# An antibody Fv against ribosomal RNA large subunit methyltransferase H

The starting design was an antibody Fv modelled against ribosomal RNA large subunit methyltransferase H from Thermoleophilia. All structures and binding effects described here were computed, not measured in a laboratory.

Target sequence: MTRSVRSPRVQIAAVGRLRAPFDVAGSEFEERLARMLPFRVDEVAAESLQRGEARARRSEAERLSAVLARNAWRVALSPAARAPVSSEAFAAWLEKRLASGRPVVFLVGGAAGLDEDLIADCEERLGLGPLTMPHQLARVVLTEQLYRAACTLQGHPYPH

Starting design: VH: EVQLEESGPELVKPGASVKISCKASGYTFPRAYNNWLRQKPGQGLEWIGWVYEDETKFNEKFKDKATLTADTSSSIVYMHLSSLTSDDNAVYFCTRSYSPNTFRYWGEGTLLTVSS VL: DILMTQTPLSLPVSLGDQASISCRSSQSVLYDDEINYLEWYLQKPGQSPTLLIYKASNRYSGVPDRFSGSGSGTDFTLKISRVEAEDLGVYYCFQGSDGPITFGAGTKLEVK

Modelled complex:
């Protein structure tokens, strides 16, 4: 469902798949978001870290670049980046980017993070707060916040 | 690691054409922006244009001078320059990046000399 | 086209000095009131340019912290707190926000 949308307004391009227990929560929010707007998730293979983290990040960046929606407004999910001050601010931010007509694409790295050149070439960076979290949990949090933003923008109450 | 290897120096006559190649090694970029720039002796940089798969964009100054093509399967980009004059004497750099307006990986440059 | 004006064109320094290079654009390179599409590059003699600063103030990976970028809109500054021999060369700013990509004429940082 989410992978079949050809012209998404929002895309998540992620290294690796969600594994238990994150896959259940992730699928729930991905399906909810897909009912709200044209949304796609593209997962690319992770690279082994045994030959170096920088090499792994670079191989993963090539794979991510191959699945991006055309003319994407790319947002690198980065733990060092500033987080929105509130969920309302995140919704407003998303609305402004979507108004340009470009698909908004969130890039989620694997265990070693995103390649530095890819981050520098993204239009923006996004943090989820000052606390460190595993990349799979970060992806679930991102997807939940995107669903929350979609509810806000469309005037729908957030189902609990 | 990405390395960009440009074709070697060119010495040509006025009015001739030349084709410069830029080959990536280390990785193949299936979707990469390949920019070309030039630097005349003792001068700064000028942007020529980019190619991304089958799409191109040019600096208006160069639209009738340069043609860009890409073979993404072999990771080679070509720039064809026509109607050369001594005004085209420069080093020509290829670059590759994830965005059309950035230059992350650089070739060593191709010296073009148009002699009278 | 957006004209990029660098000053000075030549900057003689003694090693250990602070250096400051200015870049001014003929129109704003600020996108969406938040993002300055302005980068700084160093070209050492006989080499290709290398990235120092992206989006006006972000230091590229591996660039020493003695380099800093600042400014917004039309006026930008690159500062080097203590110049080292490896910092000598020509510094370029460029914009990628609108129209064709354009560069400043360069600032040559050289020993007095």
């Amino acid at each position: 469902m989410t992978r079949s949308v050809r012209s998404p307004r929002v895309q998540i391009a992620a290294v690796g798949r969600l594994r238990a227990p994150f896959d259940v929560a992730g699928s729930e929010f991905e399906e909810r978001l897909a009912r709200m707007l044209p949304f796609r998730v593209d997962e690319v293979a992770a690279e082994s870290l045994q030959r170096g983290e920088a090499r792994a990040r670079r191989s993963e960046a090539e794979r991510l670049s191959a699945v991006l929606a055309r003319n994407a407004w790319r947002v690198a999910l980065s733990p060092a980046a500033r987080a929105p001050v509130s969920s309302e601010a995140f919704a407003a931010w998303l609305e402004k980017r979507l108004a340009s007509g470009r698909p908004v694409v969130f890039l989620v790295g694997g265990a070693a993070g995103l390649d530095e050149d890819l981050i520098a070439d993204c239009e923006e960076r996004l943090g989820l707060g000052p606390l460190t979290m595993p990349h799979q949990l970060a992806r679930v949090v991102l997807t939940e916040q995107l669903y929350r933003a979609a509810c806000t923008l469309q005037g729908h109450p957030y189902p609990h | 690691e990405v390395q960009l290897e440009e074709s070697g120096p060119e010495l040509v006559k006025p009015g001739a054409s030349v084709k410069i190649s830029c080959k990536a090694s280390g990785y193949t970029f299936p979707r990469a922006y390949n920019n070309w720039l030039r630097q005349k002796p003792g001068q700064g940089l000028e942007w020529i244009g980019w190619v991304y798969e089958d799409e191109t964009k040019f600096n208006e100054k160069f639209k009738d001078k340069a043609t860009l093509t890409a073979d993404t399967s072999s990771s080679i980009v070509y720039m064809h320059l026509s109607s050369l004059t001594s005004d085209d004497n420069a080093v020509y750099f290829c670059t590759r990046s994830y965005s059309p307006n950035t230059f992350r990986y650089w070739g060593e440059g191709t010296l073009l000399t148009v002699s009278s | 086209d957006i004209l990029m004006t660098q000053t000075p064109l030549s900057l003689p320094v003694s090693l250990g000095d602070q250096a400051s290079i200015s870049c001014r654009s003929s129109q704003s390179v600020l996108y969406d009131d938040e993002i300055n599409y302005l980068e700084w590059y160093l070209q050492k003699p006989g080499q290709s340019p290398t990235l120092l600063i992206y989006k006006a103030s972000n230091r590229y990976s591996g660039v020493p912290d003695r380099f800093s970028g600042s400014g917004s809109g039309t006026d930008f500054t690159l500062k080097i707190s203590r110049v080292e021999a490896e910092d000598l060369g020509v510094y370029y700013c460029f914009q990628g926000s609108d129209g064709p990509i354009t560069f400043g004429a360069g600032t040559k940082l050289e020993v007095k």

Numbering is sequential along each chain, with no antibody scheme applied. Binder residues carry the prefix VH or VL, and unprefixed residues belong to the target.

The Fv lay across two target helices and a neighbouring strand. VH CDR-H1 followed the helix bearing Arg58, Glu62 and Ala66, while VH Glu55 paired with Arg70 in a loop. CDR-H3 met the acidic helix bearing Asp117 and Asp121 through residues including VH Tyr98, VH Arg104 and VH Tyr105. VL CDR-L1 rested on Trp73 in the strand, and CDR-L2 ran alongside Glu116 to Glu123. Each design was compared with the baseline, the best design up to that point.

## VH Tyr27Trp + VH Arg104Tyr + VH Tyr105Phe + VL Ser61Thr

The binder bearing these substitutions was predicted to stick to the target far less well than the baseline. No reliable pose emerged, so only the old contacts offer clues. VH Arg104 had formed a salt bridge with Asp121, which neutral tyrosine cannot reproduce. VH Tyr105 had hydrogen-bonded to Arg58 and Asp117, and phenylalanine lacks its hydroxyl. The contacts of VH Tyr27 with Arg58 and VL Ser61 with Glu116 may also have suffered from bulkier replacements.

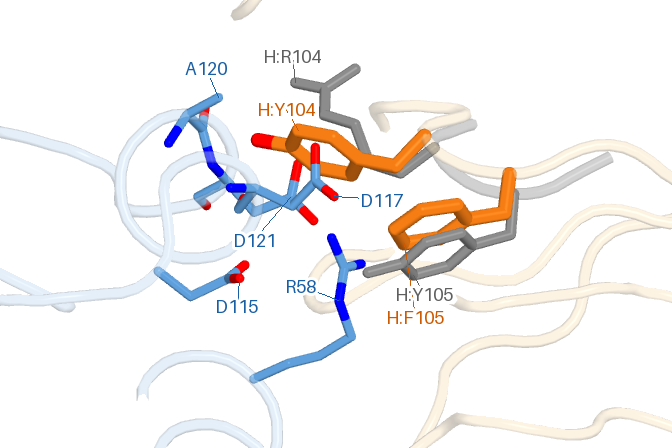
VH Arg104Tyr + VH Tyr105Phe, overlaid on the baseline pose near Arg58, Asp117 and Asp121, with old side chains gray, new ones orange and target residues blue. Throughout, dashed lines are the polar contacts of just the one model drawn; the text follows the consensus of the predictions, so the two can differ.

## VH Thr28His + VH Pro30Lys + VH Glu55Asp + VH Thr102Asn

The complex with this variant was computed to be much less tight than the baseline, and its geometry was uncertain. VH Thr28 and VH Pro30 had both touched Glu62, and VH Thr102 had hydrogen-bonded to Asp121. Aspartate at VH 55 kept the charge that paired with Arg70 but may have lacked the reach. No single cause could be separated out.

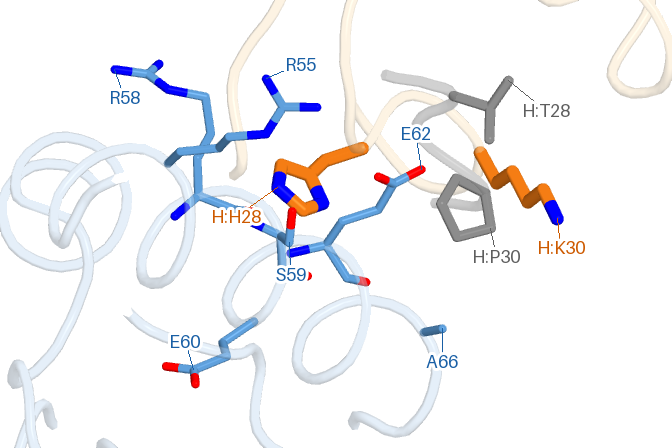
VH Thr28His + VH Pro30Lys, overlaid on the baseline pose beside Arg58, Glu62 and Ala66.

## VH Arg104Lys + VL Tyr54Leu

This variant seemed, by prediction, to bind far less strongly than the baseline. It could not be placed with confidence. Lysine retains a positive charge but lacks the flat, branched guanidinium that lets arginine engage several acceptors, and VH Arg104 had reached both Asp121 and the Ala120 backbone. Framework residue VL Tyr54 had also lain against Ala120, so both substitutions may have loosened the same patch.

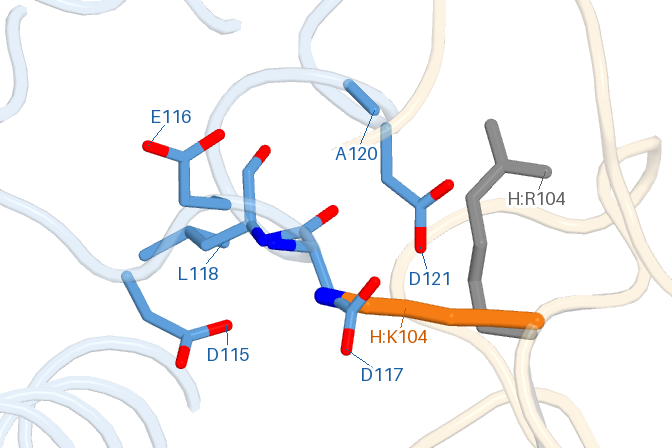
VH Arg104Lys, overlaid on the baseline pose near Asp117, Ala120 and Asp121.

## VH Tyr52Trp + VL Ile35Val

With this pair, predicted binding went down sharply, and no dependable arrangement was found. VL Ile35 had rested on Trp73, and valine, one carbon smaller, may have covered the ring less well. VH Tyr52 had made no consistent contact, so the contacts say little about its replacement.

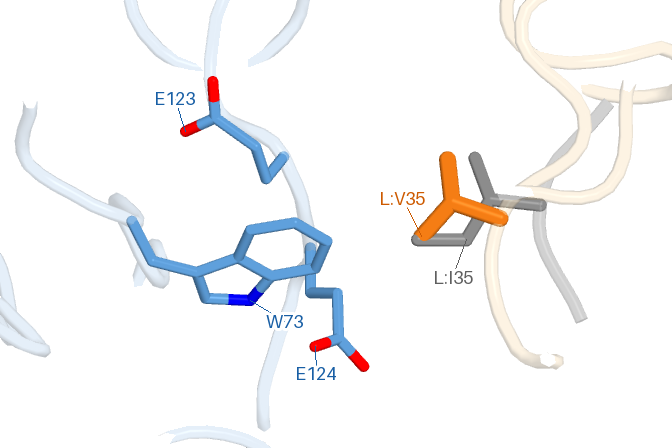
VL Ile35Val with Trp73, Glu123 and Glu124.

## VL Asp32Glu + VL Glu34Val

When binding was assessed for this variant, it was predicted to be stronger than for the baseline. VL Glu34 had formed a salt bridge with Arg97 but also sat near the like charge of Glu124. Valine gave up the bridge and settled against Trp73 and Glu124. VL Asp32 had only grazed Lys96 and Arg97, whereas the longer glutamate lay against Trp73.

Elsewhere, VL Lys55 gained a hydrogen bond to the Glu123 backbone and VL Ser61 one to Glu116. VH Ser99 lost its hydrogen bonds to Arg74 and Asp121, as did VH Thr102 to Asp121. Relieved repulsion and fuller coverage of Trp73 plausibly outweighed the losses. Both substitutions were carried into the new baseline.

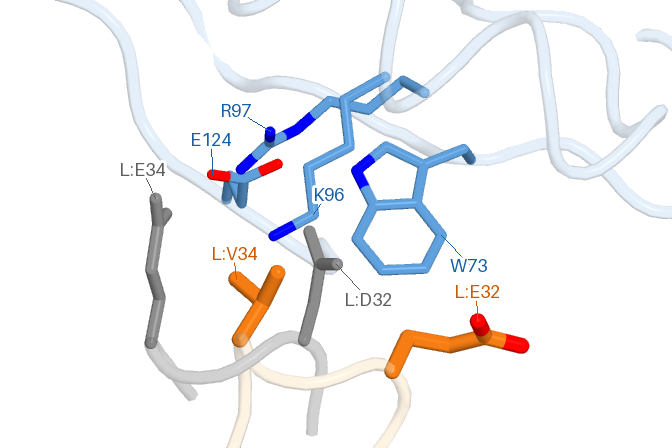
VL Asp32Glu + VL Glu34Val with Trp73, Lys96, Arg97 and Glu124.

## VH Glu55Trp + VL Glu32Trp + VL Lys55Ile + VL Tyr60Arg

The model had this binder sticking far less well than the baseline, with no trustworthy pose. Isoleucine cannot donate the side-chain hydrogen bonds that VL Lys55 had made to the backbone of Ala120, Cys122 and Glu123. Tryptophan at VH 55 removed a charge partner of Arg70. The contacts of VL Glu32 with Trp73 and VL Tyr60 with Asp117 were also at stake.

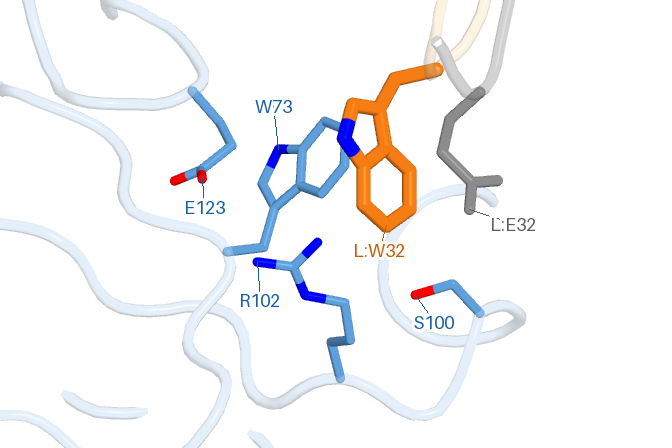
VL Glu32Trp, overlaid on the baseline pose near Trp73, Arg102 and Glu123.

## VH Ser97Asn + VH Tyr98His + VH Arg104Lys + VH Tyr105Glu

The predicted complex was much weaker than the baseline and lacked a well-defined geometry. All these substitutions fell in CDR-H3, although VH Ser97 had scarcely reached Asp121. Histidine offered less surface than VH Tyr98, which had spread over Ser65, Asp117, Leu118 and Asp121. Lysine again replaced the arginine paired with Asp121. Glutamate at VH 105 exchanged a hydrogen-bond donor to Asp117 for a probably repulsive charge.

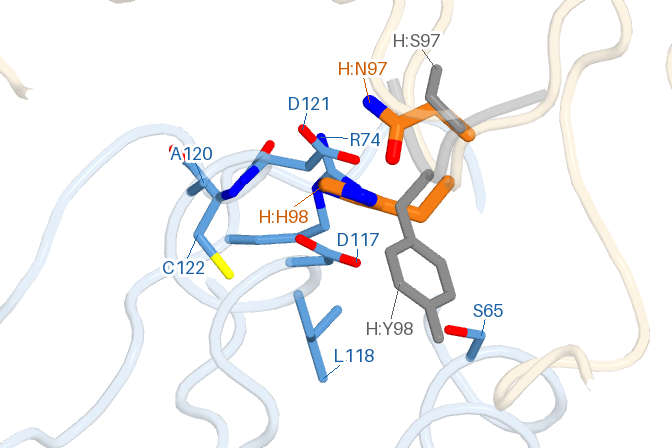
VH Ser97Asn + VH Tyr98His, overlaid on the baseline pose near Arg74, Asp117, Leu118 and Asp121.

## VH Pro30Tyr + VH Arg31Val + VH Tyr98His + VL Tyr54Met

In the calculations, this variant appeared to bind far more weakly than the baseline. Its placement was unresolved. VH Pro30 and VH Arg31 had touched Glu62 and Ala66, respectively. Shrinking VH Tyr98 and removing the ring of VL Tyr54 may have thinned the packing on the acidic helix, though neither change was isolated.

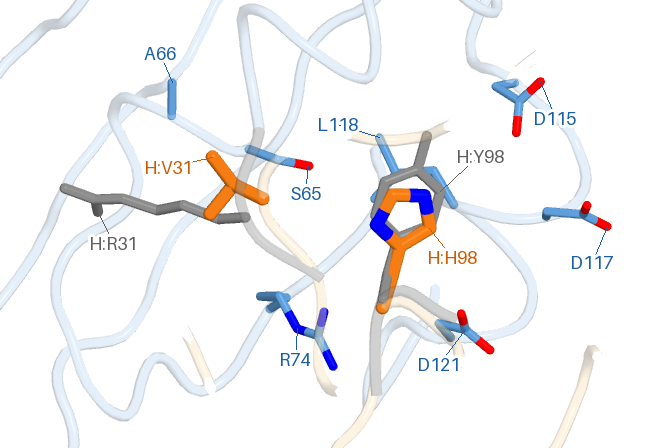
VH Arg31Val + VH Tyr98His with Ser65, Ala66, Leu118 and Asp121.

## VH Pro30Lys + VH Arg31Phe + VL Tyr31His + VL Tyr60Arg

Computed binding went up relative to the baseline with these substitutions. VH Pro30 had simply lain against Glu62, whereas lysine hydrogen-bonded to it through the backbone, plausibly using the amide hydrogen that proline lacks. VH Phe31 extended the old Ala66 contact to Ser65, small residues that leave room for a flat ring. VL His31 preserved the tyrosine's packing on Trp73 and its hydrogen bond to Arg102. VL Arg60 lost the tyrosine's hold on Asp117 and found no lasting partner.

Meanwhile, VL Asp33 gained a backbone hydrogen bond to Lys96, VL Val34 reached Arg97, and VH Tyr98 left Ser65. The whole set entered the baseline, with no member individually credited. VH Pro30Lys and VL Tyr60Arg had each appeared in a design predicted to be far weaker, showing how little a combined result says about one substitution.

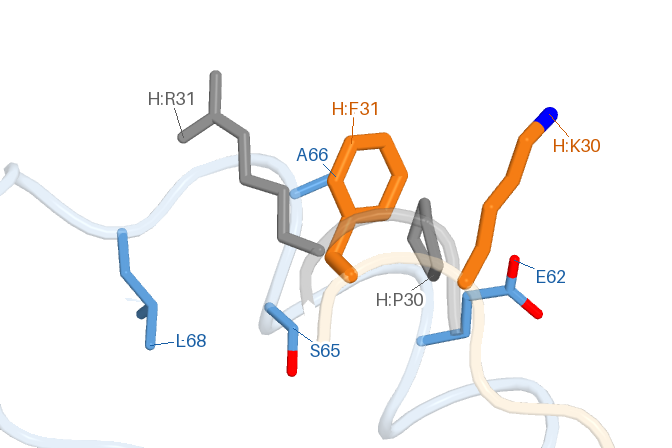
VH Pro30Lys + VH Arg31Phe with Glu62, Ser65 and Ala66.

## VH Ser97Asn + VL Asp33Pro + VL Ile35Asn + VL Tyr37Val

Assessed against the baseline, this variant was expected to bind much less strongly. No credible pose was obtained. Proline may have distorted the backbone through which VL Asp33 bonded to Lys96, and polar asparagine seemed a poor replacement for VL Ile35 against Trp73 and Glu123. VH Ser97 and VL Tyr37 had made only marginal contact.

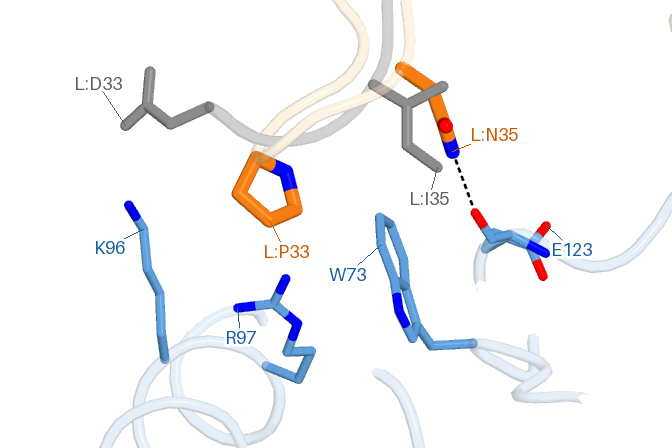
VL Asp33Pro + VL Ile35Asn with Trp73, Lys96, Arg97 and Glu123.

## VH Lys30Arg + VH Tyr52Arg + VL Ile35Gln + VL Ser61Asp

This binder was predicted to stick less well than the baseline. VL Gln35 lost the isoleucine's packing on Trp73 and only brushed Glu123 and Glu124, a likely contributor. VL Asp61 gave up a faint contact with the similarly charged Glu116, and VL Tyr54 lost a hydrogen bond it had been making to Arg125. VH Arg30 kept the backbone bond to Glu62, while VH Arg52, like the tyrosine, hardly met Ser65.

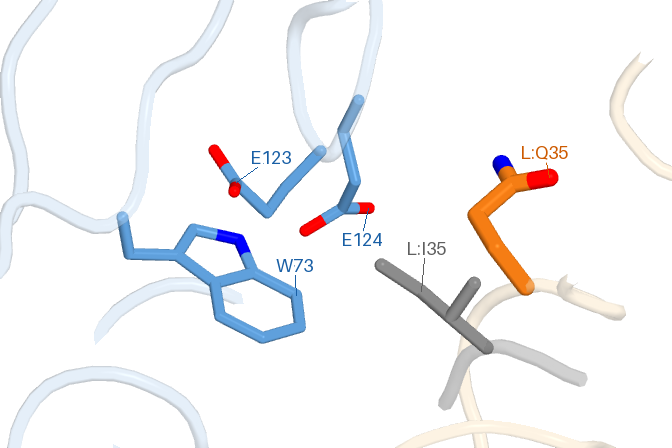
VL Ile35Gln with Trp73, Glu123 and Glu124.

## VH Tyr52His + VH Thr102Asn + VH Arg104Ser + VL Ile35Lys

The modelled complex was far less tight than the baseline, and its orientation remained unsettled. Serine at VH 104 had neither the charge nor the length to bridge to Asp121. Lysine at VL 35 might have suited Glu123, but it sacrificed the branched hydrophobic surface against Trp73. VH Tyr52 and VH Thr102 had been only lightly engaged.

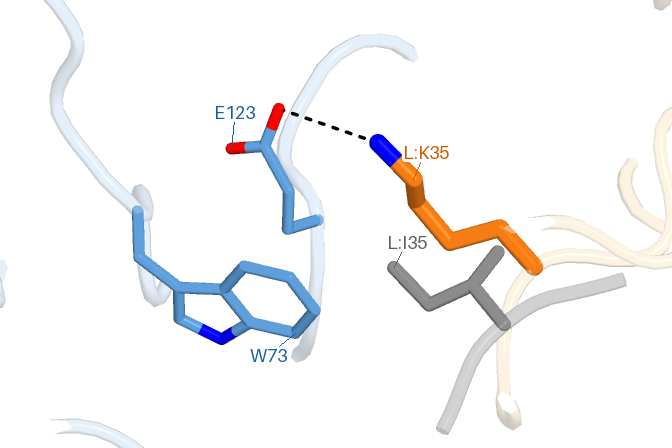
VL Ile35Lys with Trp73 and Glu123.

## VH Glu55Asn + VH Ser99Arg + VH Arg104Lys + VL Ser61Leu

This variant seemed to bind much less strongly than the baseline in the prediction, which gave no firm placement. Asparagine removed the charge that VH Glu55 had offered Arg70, and lysine once more displaced VH Arg104. Arginine may have been too large where VH Ser99 had sat against Asp121, despite its complementary charge. VL Ser61 had only skimmed Glu116.

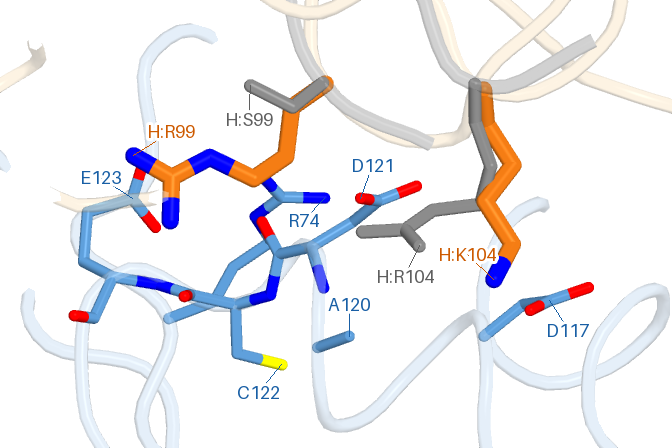
VH Ser99Arg + VH Arg104Lys, overlaid on the baseline pose near Arg74, Asp117 and Asp121.

## VH Tyr98Asn + VH Tyr105His

Predicted binding fell far below the baseline with this pair. VH Asn98 kept the backbone hydrogen bonds to Arg74 and Asp121 but lost the tyrosine's packing on Asp117 and Leu118. VH His105 lost the hydrogen bond to Asp117 and scarcely touched it.

VH Arg104 gained a salt bridge with Asp117 and VH Phe29 met Ala61. However, VH Lys30 and VL Asp33 lost their backbone bonds, and VH Phe31 left Ser65. The result suggested that an extra ion pair could not compensate for the tyrosine side chains.

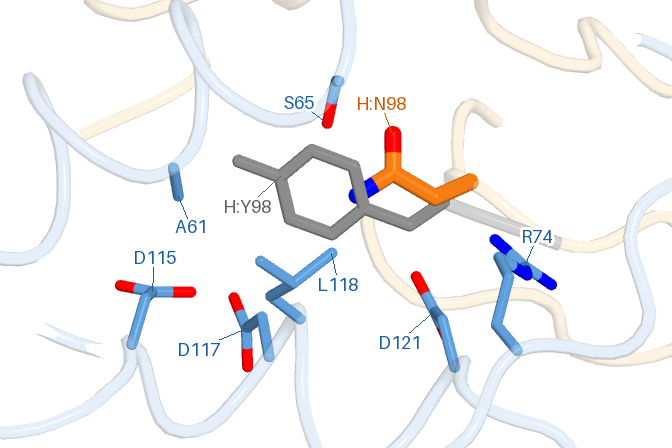
VH Tyr98Asn with Arg74, Asp117, Leu118 and Asp121.

## The final design and the target's preferences

The best design combined VH Pro30Lys + VH Arg31Phe with VL Tyr31His + VL Asp32Glu + VL Glu34Val + VL Tyr60Arg. It was predicted to bind far better than the starting design, although its modelled interface was only moderately certain.

Final design: VH: EVQLEESGPELVKPGASVKISCKASGYTFKFAYNNWLRQKPGQGLEWIGWVYEDETKFNEKFKDKATLTADTSSSIVYMHLSSLTSDDNAVYFCTRSYSPNTFRYWGEGTLLTVSS VL: DILMTQTPLSLPVSLGDQASISCRSSQSVLHEDVINYLEWYLQKPGQSPTLLIYKASNRRSGVPDRFSGSGSGTDFTLKISRVEAEDLGVYYCFQGSDGPITFGAGTKLEVK

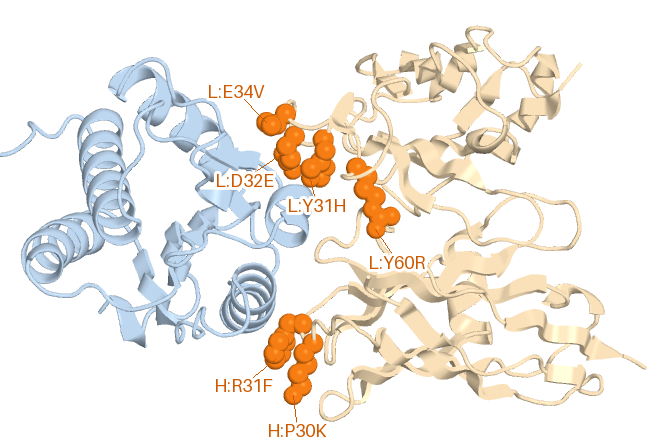
The whole final complex, with the target pale blue, the binder pale orange and side chains that differ from the start as orange spheres.

Because substitutions always came in groups, preferences at single positions remain inferences. On the acidic helix, the predictions favored tyrosines at VH 98 and VH 105 against Asp117, and arginine at VH 104 for Asp121. They also favored keeping VL Tyr54 against Ala120 and Arg125, and VL Lys55 as a donor to the nearby target backbone.

Around Trp73, they favored close packing by VL His31, VL Glu32, VL Val34 and VL Ile35. On the other helix, they favored a backbone donor at VH 30 for Glu62 and an aromatic ring at VH 31 over Ser65 and Ala66. Arg70 was served by acidic partners, VH Asp54 and VH Glu55.

The predictions argued against a negative charge at VL 34 beside Glu124, smaller or polar replacements for VL Ile35, and shrinking the CDR-H3 tyrosines. Every design that replaced VH Arg104 or VH Glu55 was predicted to bind far worse, even when the charge was preserved.